# Designing a nanobody against a YqgQ family protein

The target, a YqgQ family protein from Savagea: MYIKHELNEMYDVQQLLKQFNIFVYFGDQEADCILMQSELKDLFDSGMLEREDYIRAAAIVRQRLNLIKQEK

The starting nanobody, numbered sequentially like the target: QVQLQESGGGLVQPGGSLRLSCAASGDTSRIKAMGWYRQAPGHQRELVAVKMGSDTTYYTESVKGRFTISRDNARKMVYLQMNSLKPEDTAVYYCNAYSRYGSGGYGSVYYYWGQGTQVTVSS

Predicted starting complex, target first:
């Protein structure tokens, strides 16, 4: 069970993943977002992450990834 | 514990090709991603390519269309096919593995590194 908190920005998603001892750091922002999407899905598929939190966290990561791609 | 061993580096002319190999041994069942970094003299180590699962692949912009990462799960190998090589690709190439241990929200993550293999692209 994890501590629920508001999910509004990337920092909140990083703190959520940190509760599961998941530290994403490839050293590239785009690659990091892609790995975060994979880890969030794995937590949801395994029943560790509630659907509402998964949907919100995934949306935040997807939005960040889209911004990174626009800046390229 | 995971151990990584690179091979396949060498000296090649511009426009040439090389195939890097990385063998993983030890507790390889928990590897979620494998990839390649490179470090040129005087530069920070940079991510080149990573394969996450069966269909998810990332390439840094400077190698897109020239490099292909592939993975043989049965042999616990990852490869980097490098085509149309340029002098700017000269670097030590490092194999990397990302492993996720545990389930039920109590896992740990580990990043493992190989020793590196030199790739030199010169006329």
């Amino acid at each position: 069970m994890y501590i629920k908190h508001e999910l509004n920005e990337m920092y909140d998603v990083q703190q959520l993943l940190k509760q599961f001892n998941i530290f994403v750091y490839f050293g590239d922002q785009e690659a990091d977002c892609i790995l975060m999407q994979s880890e969030l899905k794995d937590l949801f598929d395994s029943g560790m992450l509630e659907r509402e939190d998964y949907i919100r966290a995934a949306a935040i990561v997807r939005q960040r990834l889209n911004l990174i791609k626009q800046e390229k | 514990q995971v151990q990584l061993q690179e091979s396949g580096g060498g000296l090649v002319q511009p426009g040439g090709s090389l195939r890097l190999s990385c063998a993983a041994s030890g507790d390889t069942s928990r590897i979620k991603a494998m990839g390649w970094y490179r470090q040129a003299p005087g530069h920070q180590r940079e991510l080149v390519a990573v394969k996450m699962g069966s269909d998810t692949t990332y390439y840094t912009e400077s190698v897109k269309g020239r490099f292909t990462i592939s993975r043989d799960n049965a042999r616990k190998m990852v490869y980097l096919q490098m085509n149309s090589l340029k002098p700017e690709d000269t670097a030590v190439y490092y194999c990397n593995a990302y492993s996720r241990y545990g389930s039920g929200g109590y896992g740990s993550v580990y990043y493992y590194w190989g020793q590196g293999t030199q790739v030199t692209v010169s006329s």

All structures and binding effects here are model predictions, and experiments might show something different.

## Round 1

What happens with Y58Q in the nanobody's CDR2 loop and S108V in CDR3?

Result: Predicted binding is much weaker, and the starting design remains the incumbent. Y58 hydrogen-bonds to target D28 and lies against D28, E30, A31 and I34, while S108 only grazes target N21. The variant cannot be placed reliably, so its contacts are unknown. Losing the broad aromatic ring is the likelier cause.

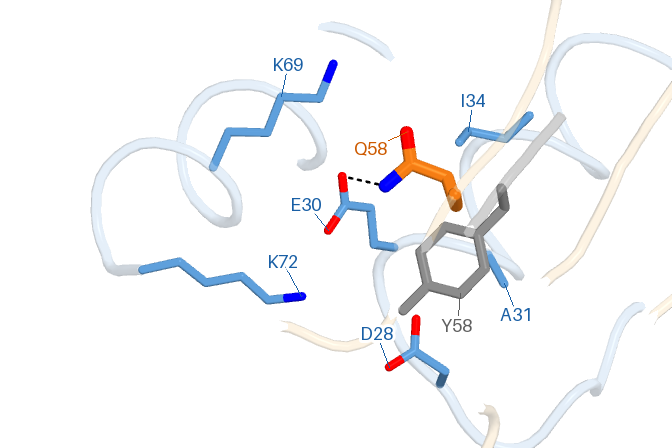
Y58Q near target D28, E30, A31 and I34, with the old side chain gray, the new one orange and target residues blue. These views use one predicted model apiece and draw its polar contacts as dashes; a bond that most other predictions lack is treated as absent in the text.

## Round 2

How does the design respond to S99A and Y111S, both in CDR3?

Result: Predicted binding weakens, so neither is kept. Position 99 makes no lasting contact either way. Y111 rests on target Y25 and F26 and hydrogen-bonds to the backbone of F23 and Y25. Serine retains a hydroxyl but loses these contacts, probably because it is too short.

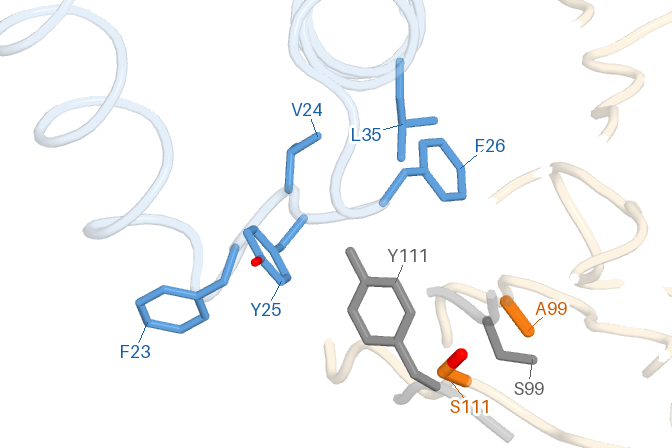
Y111S and S99A, with target F23, Y25 and F26.

## Round 3

What about Y58L in CDR2 with G107S in CDR3?

Result: The pair gives stronger predicted binding and becomes the incumbent. L58 gives up target D28 but still covers E30, A31 and I34. G107 only brushed target F20 and N21, whereas the backbone of S107 hydrogen-bonds to N21. Binder A33, L47 and M52 also gain packing. The benefit cannot be assigned to either mutation alone.

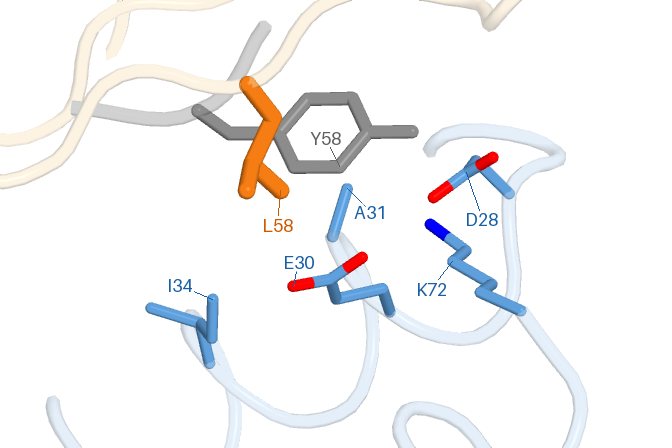
Y58L beside target D28, E30, A31 and I34.

## Round 4

What follows from G105L and S108R in CDR3?

Result: Predicted binding strengthens, and both are carried forward. G105 hardly meets the target, but L105 nestles against target M1, Y2 and F20, and its backbone hydrogen-bonds to N21. R108, like the serine before it, only skims N21. Leucine burying a hydrophobic patch is the more plausible explanation.

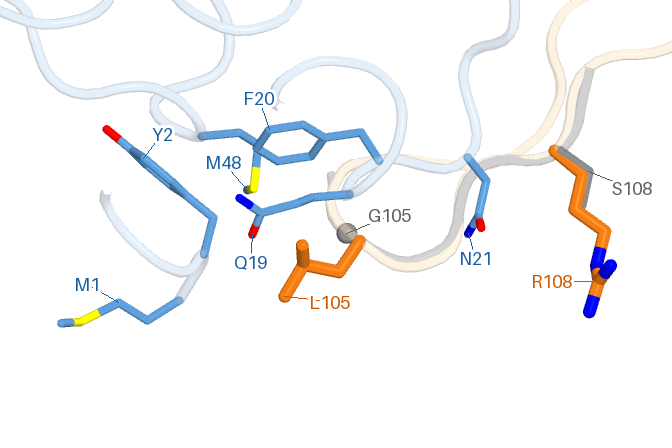
G105L and S108R, with target M1, Y2, F20 and N21.

## Round 5

Do K32R in CDR1 and M52I in CDR2 make a difference?

Result: The variant takes over as incumbent, with stronger predicted binding. R32 keeps lysine's salt bridges to target E39 and D42, and now packs against D42 as well as E39. Its broad charged tip may suit these acids, which sit on a helix. I52 touches the same target residues as methionine: F26, A31, I34 and L35. Binder L105 also reaches target Q19.

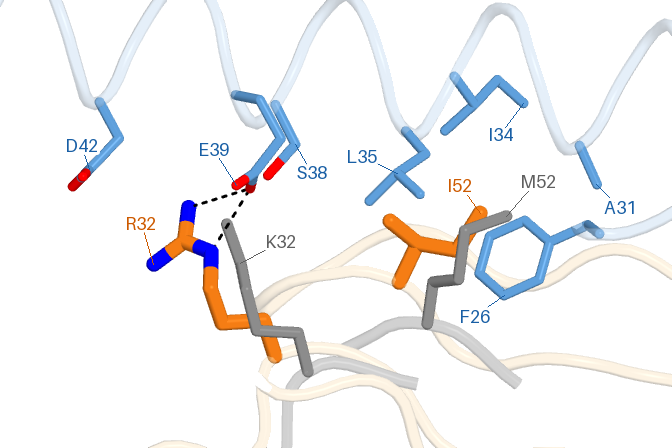
M52I and K32R, with target F26, I34, L35, E39 and D42.

## Round 6

Where do T56V in CDR2 and Y98F in CDR3 lead?

Result: To weaker predicted binding, and both are dropped. Each removes a hydroxyl. V56 leans on target I34 as threonine did. F98 still contacts target F26, L35 and E39 but cannot make tyrosine's hydrogen bond to E39, which may account for the decline.

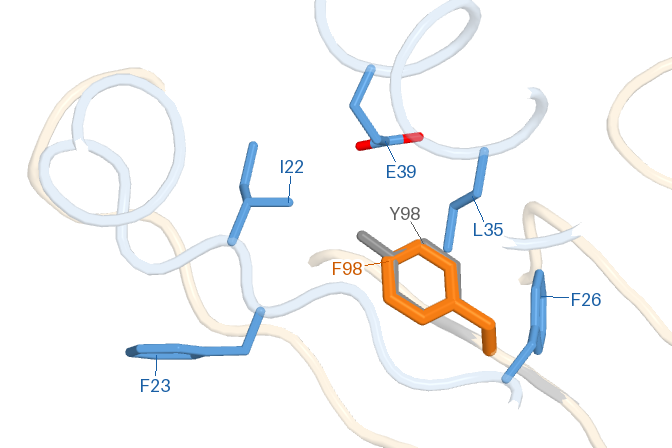
Y98F beside target F26, L35 and E39.

## Round 7

What do Y98K and V109I, both in CDR3, do?

Result: Predicted binding is far weaker, and the incumbent stays. No dependable pose emerges. Lysine could in principle pair with target E39, but it lacks the ring that Y98 lays against F26 and L35. Isoleucine adds bulk where V109 meets target I22. Either could be responsible.

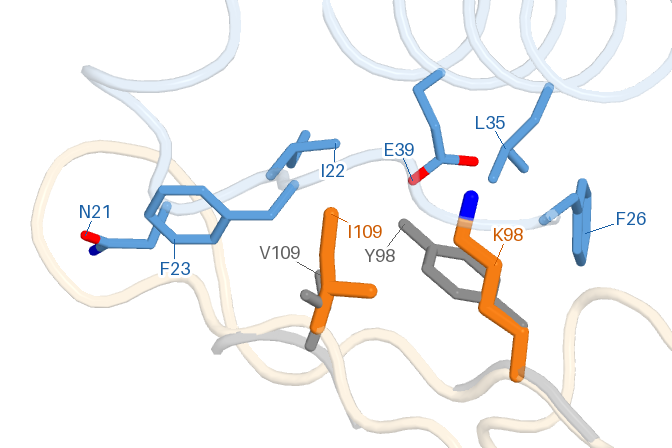
Y98K and V109I laid onto the earlier design's pose, near target I22, F26, L35 and E39.

## Round 8

How does T56V fare when paired with V109S?

Result: This pair is much weaker in predicted binding and is discarded. V56 again touches target I34. S109 trades packing on target I22 for hydrogen bonds to the backbone of N21 and F23. Neighboring contacts shift, and binder R100 loses its salt bridge to target D42. The new hydrogen bonds may not repay the lost hydrophobic contact.

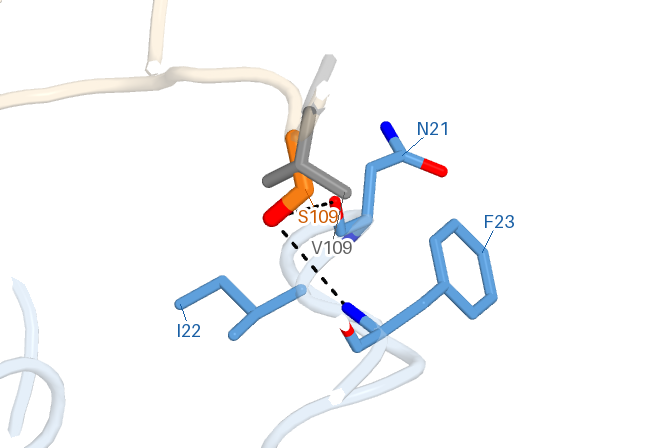
V109S beside target N21, I22 and F23.

## Round 9

What if R32K and L105G restore two starting residues?

Result: Predicted binding is weaker, so R32 and L105 remain. K32 preserves the salt bridges but no longer packs on target D42. G105 gives up target M1, Y2, Q19 and F20, along with the hydrogen bond to N21. This supports the readings of rounds 4 and 5 without separating the two positions.

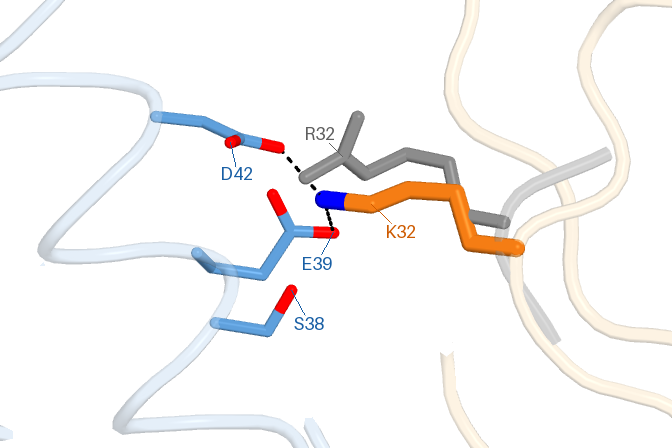
R32K near target S38, E39 and D42.

## Round 10

What is the effect of R100Y and Y111V in CDR3?

Result: Predicted binding becomes much weaker, leaving the incumbent in place. R100 packs on target I22 and forms salt bridges with E39 and D42, while neutral Y100 contacts and hydrogen-bonds to E39 alone. V111 still touches target F26 but loses Y25 and the hydrogen bonds to the target backbone. Both losses probably matter.

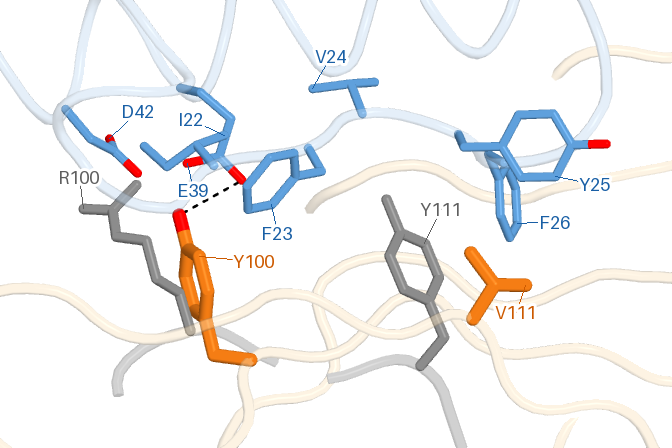
Y111V and R100Y, with target F23, Y25, F26, E39 and D42.

## Round 11

What comes of L58Y in CDR2 together with S99A in CDR3?

Result: Stronger predicted binding makes this the new incumbent. Y58 covers target E30, A31 and I34 as leucine did, and recovers the packing and hydrogen bond with D28. Binder S107 gains a hydrogen bond to the backbone of target F20. A99 makes no lasting contact, though it could influence loop shape. Round 3 may therefore have improved despite Y58L, a reminder that one mutation can hide another's cost.

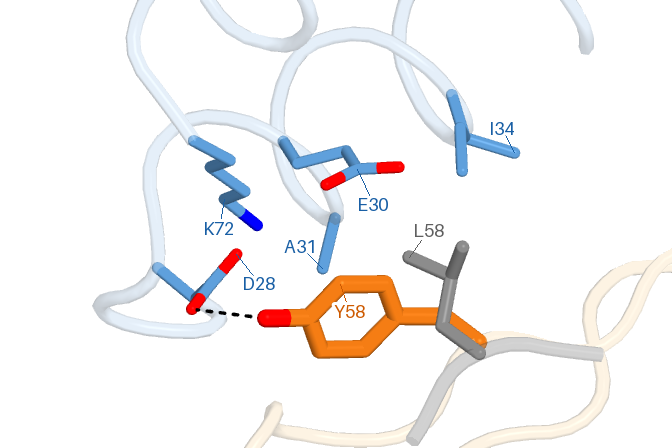
L58Y beside target D28, E30, A31 and I34.

## Round 12

How do R32H in CDR1 and Y58D in CDR2 play out?

Result: Predicted binding is far weaker, and neither is retained. Histidine, shorter and mostly uncharged, hydrogen-bonds to target S38 in place of arginine's salt bridges to E39 and D42. D58 loses target D28 and A31 and puts a negative charge near E30. Both changes seem poorly matched to this acidic surface.

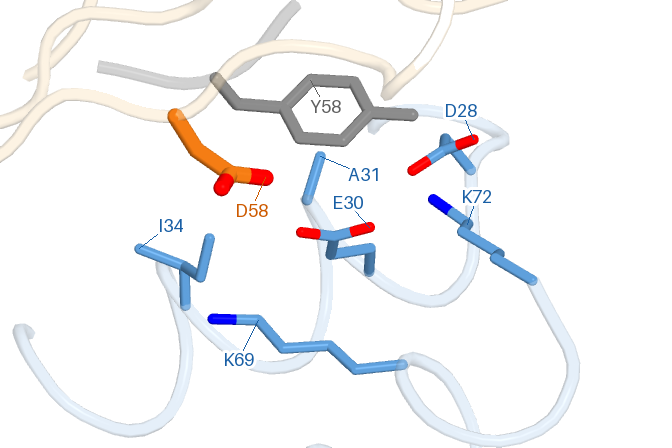
Y58D near target D28, E30 and I34.

## Round 13

What about tyrosines in CDR1 and CDR3, through R32Y and N96Y?

Result: The incumbent holds, as the variant's predicted binding is much weaker. Y32 lies along target L35, S38, E39 and D42 and hydrogen-bonds to S38 and D42, but the salt bridges disappear. Y96 packs on target F26, which asparagine only grazed. The added contacts may not make up for the lost charge, or the rings may crowd the interface.

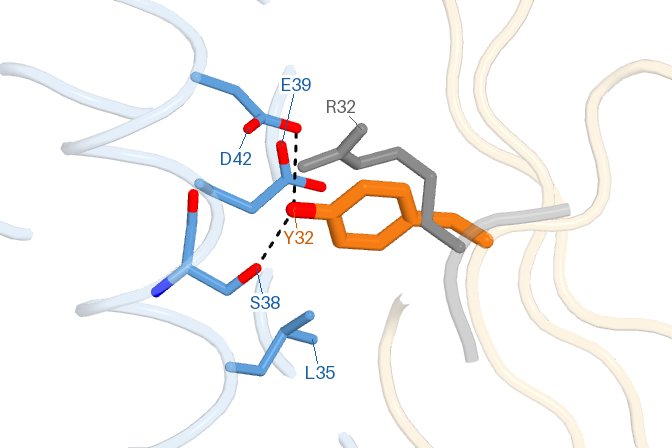
R32Y beside target L35, S38, E39 and D42.

## Round 14

What happens when CDR3 receives R100G and L105N?

Result: Much weaker binding is predicted, so both are set aside. G100 has no side chain to reach target I22, E39 or D42. Polar N105 leaves the patch around target M1, Y2 and F20 and only brushes M48. The loop appears to lose a charged anchor and a hydrophobic one together.

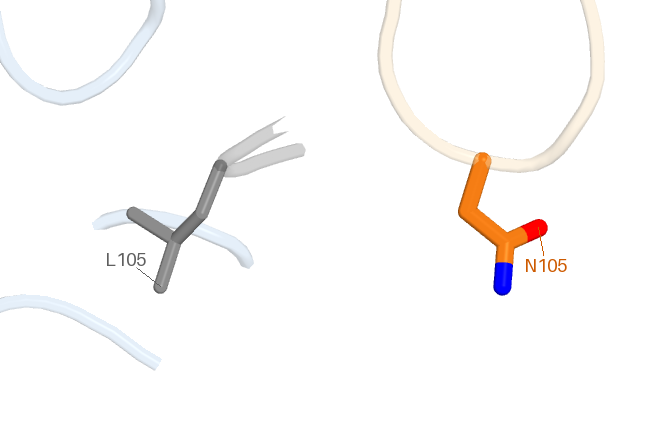
L105N with the earlier binder laid onto the new pose, and no target residue near enough to be drawn.

## Round 15

How does the design respond to Y98E and L105I in CDR3?

Result: Predicted binding is again far weaker, and the incumbent is unchanged. The pose is too uncertain to yield contacts. Glutamate would put a negative charge where Y98 hydrogen-bonds to target E39, making repulsion a reasonable guess. Isoleucine stays hydrophobic but branches differently from leucine, and its own effect is unknown.

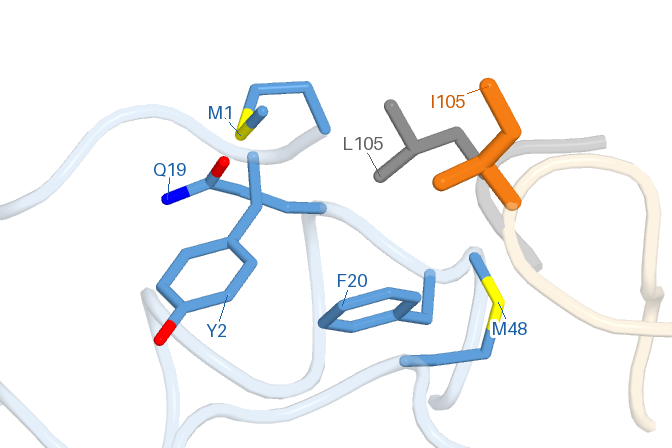
L105I near target M1, Y2, Q19 and F20.

## Round 16

What do Y98H and S107D bring to CDR3?

Result: They bring much weaker predicted binding and are not kept. No convincing pose is found. Histidine may be too short to span target L35 and E39 as tyrosine does. Aspartate adds charge and normally cannot donate the side-chain hydrogen bond that S107 gives to the backbone of target F20.

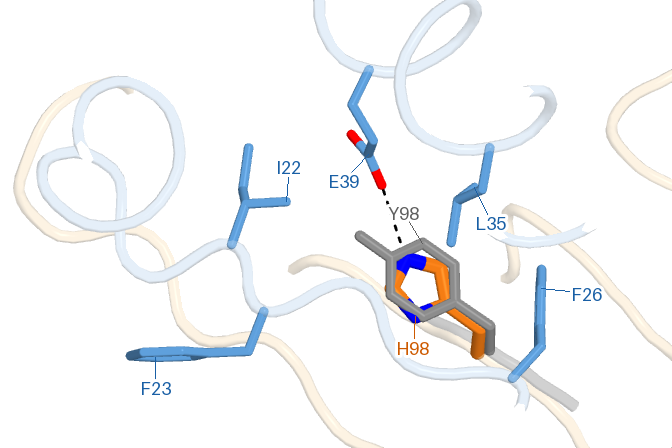
Y98H near target F26, L35 and E39.

## Round 17

What follows from Y58R in CDR2 and Y111A in CDR3?

Result: The variant is far weaker in predicted binding, and the incumbent stands. R58 forms salt bridges with target D28 and E30 and still covers A31 and I34, but sits near the positively charged K72. A111 loses tyrosine's hold on target F23, Y25 and F26, as serine did in round 2. That loss could mask whatever arginine contributes.

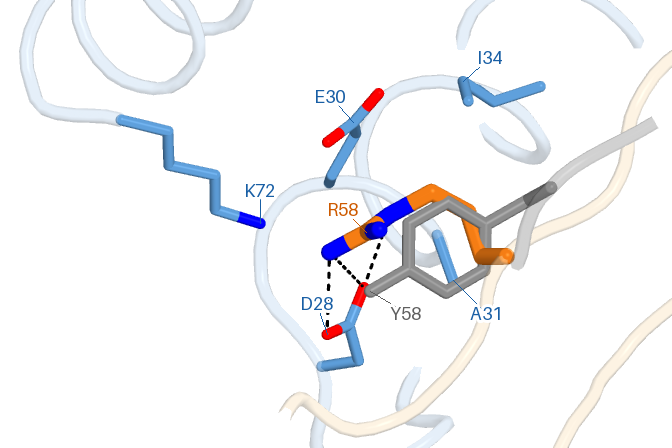
Y58R near target D28, E30, I34 and K72.

## What this target wants from a binder

The best design comes from round 11 and carries K32R, M52I, S99A, G105L, G107S and S108R. Its predicted binding is much stronger than the starting design's, and its interface is modelled with confidence.

Its sequence: QVQLQESGGGLVQPGGSLRLSCAASGDTSRIRAMGWYRQAPGHQRELVAVKIGSDTTYYTESVKGRFTISRDNARKMVYLQMNSLKPEDTAVYYCNAYARYGSGLYSRVYYYWGQGTQVTVSS

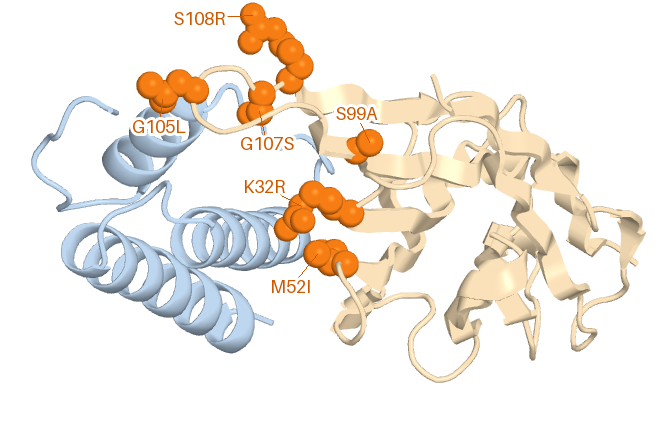
The whole final complex, with the target pale blue, the binder pale orange and side chains that differ from the start as orange spheres.

The predictions favor positive charge facing target E39 and D42, supplied by binder R32 and R100. They favor tyrosine where a ring can pack and a hydroxyl can bond: binder Y58 at target D28 and the adjoining helix, Y98 at L35 and E39, and Y111 along the loop from F23 to F26.

They also favor hydrophobic cover. Binder A33, Y37, V50 and I52 surround target F26, V109 rests on I22 and F23, and L105 fills the patch at M1, Y2 and F20. A small hydrogen-bond donor, S107, suits the neighboring backbone of target F20. Binder A99 and R108 come along without clear evidence of their own value.

The predictions argue against removing charge at binder positions 32 and 100, placing acids opposite target E30 or E39, shrinking Y111, replacing Y98, and making positions 105 or 109 polar. Because mutations come in pairs, these preferences are inferences, firmest where several rounds agree.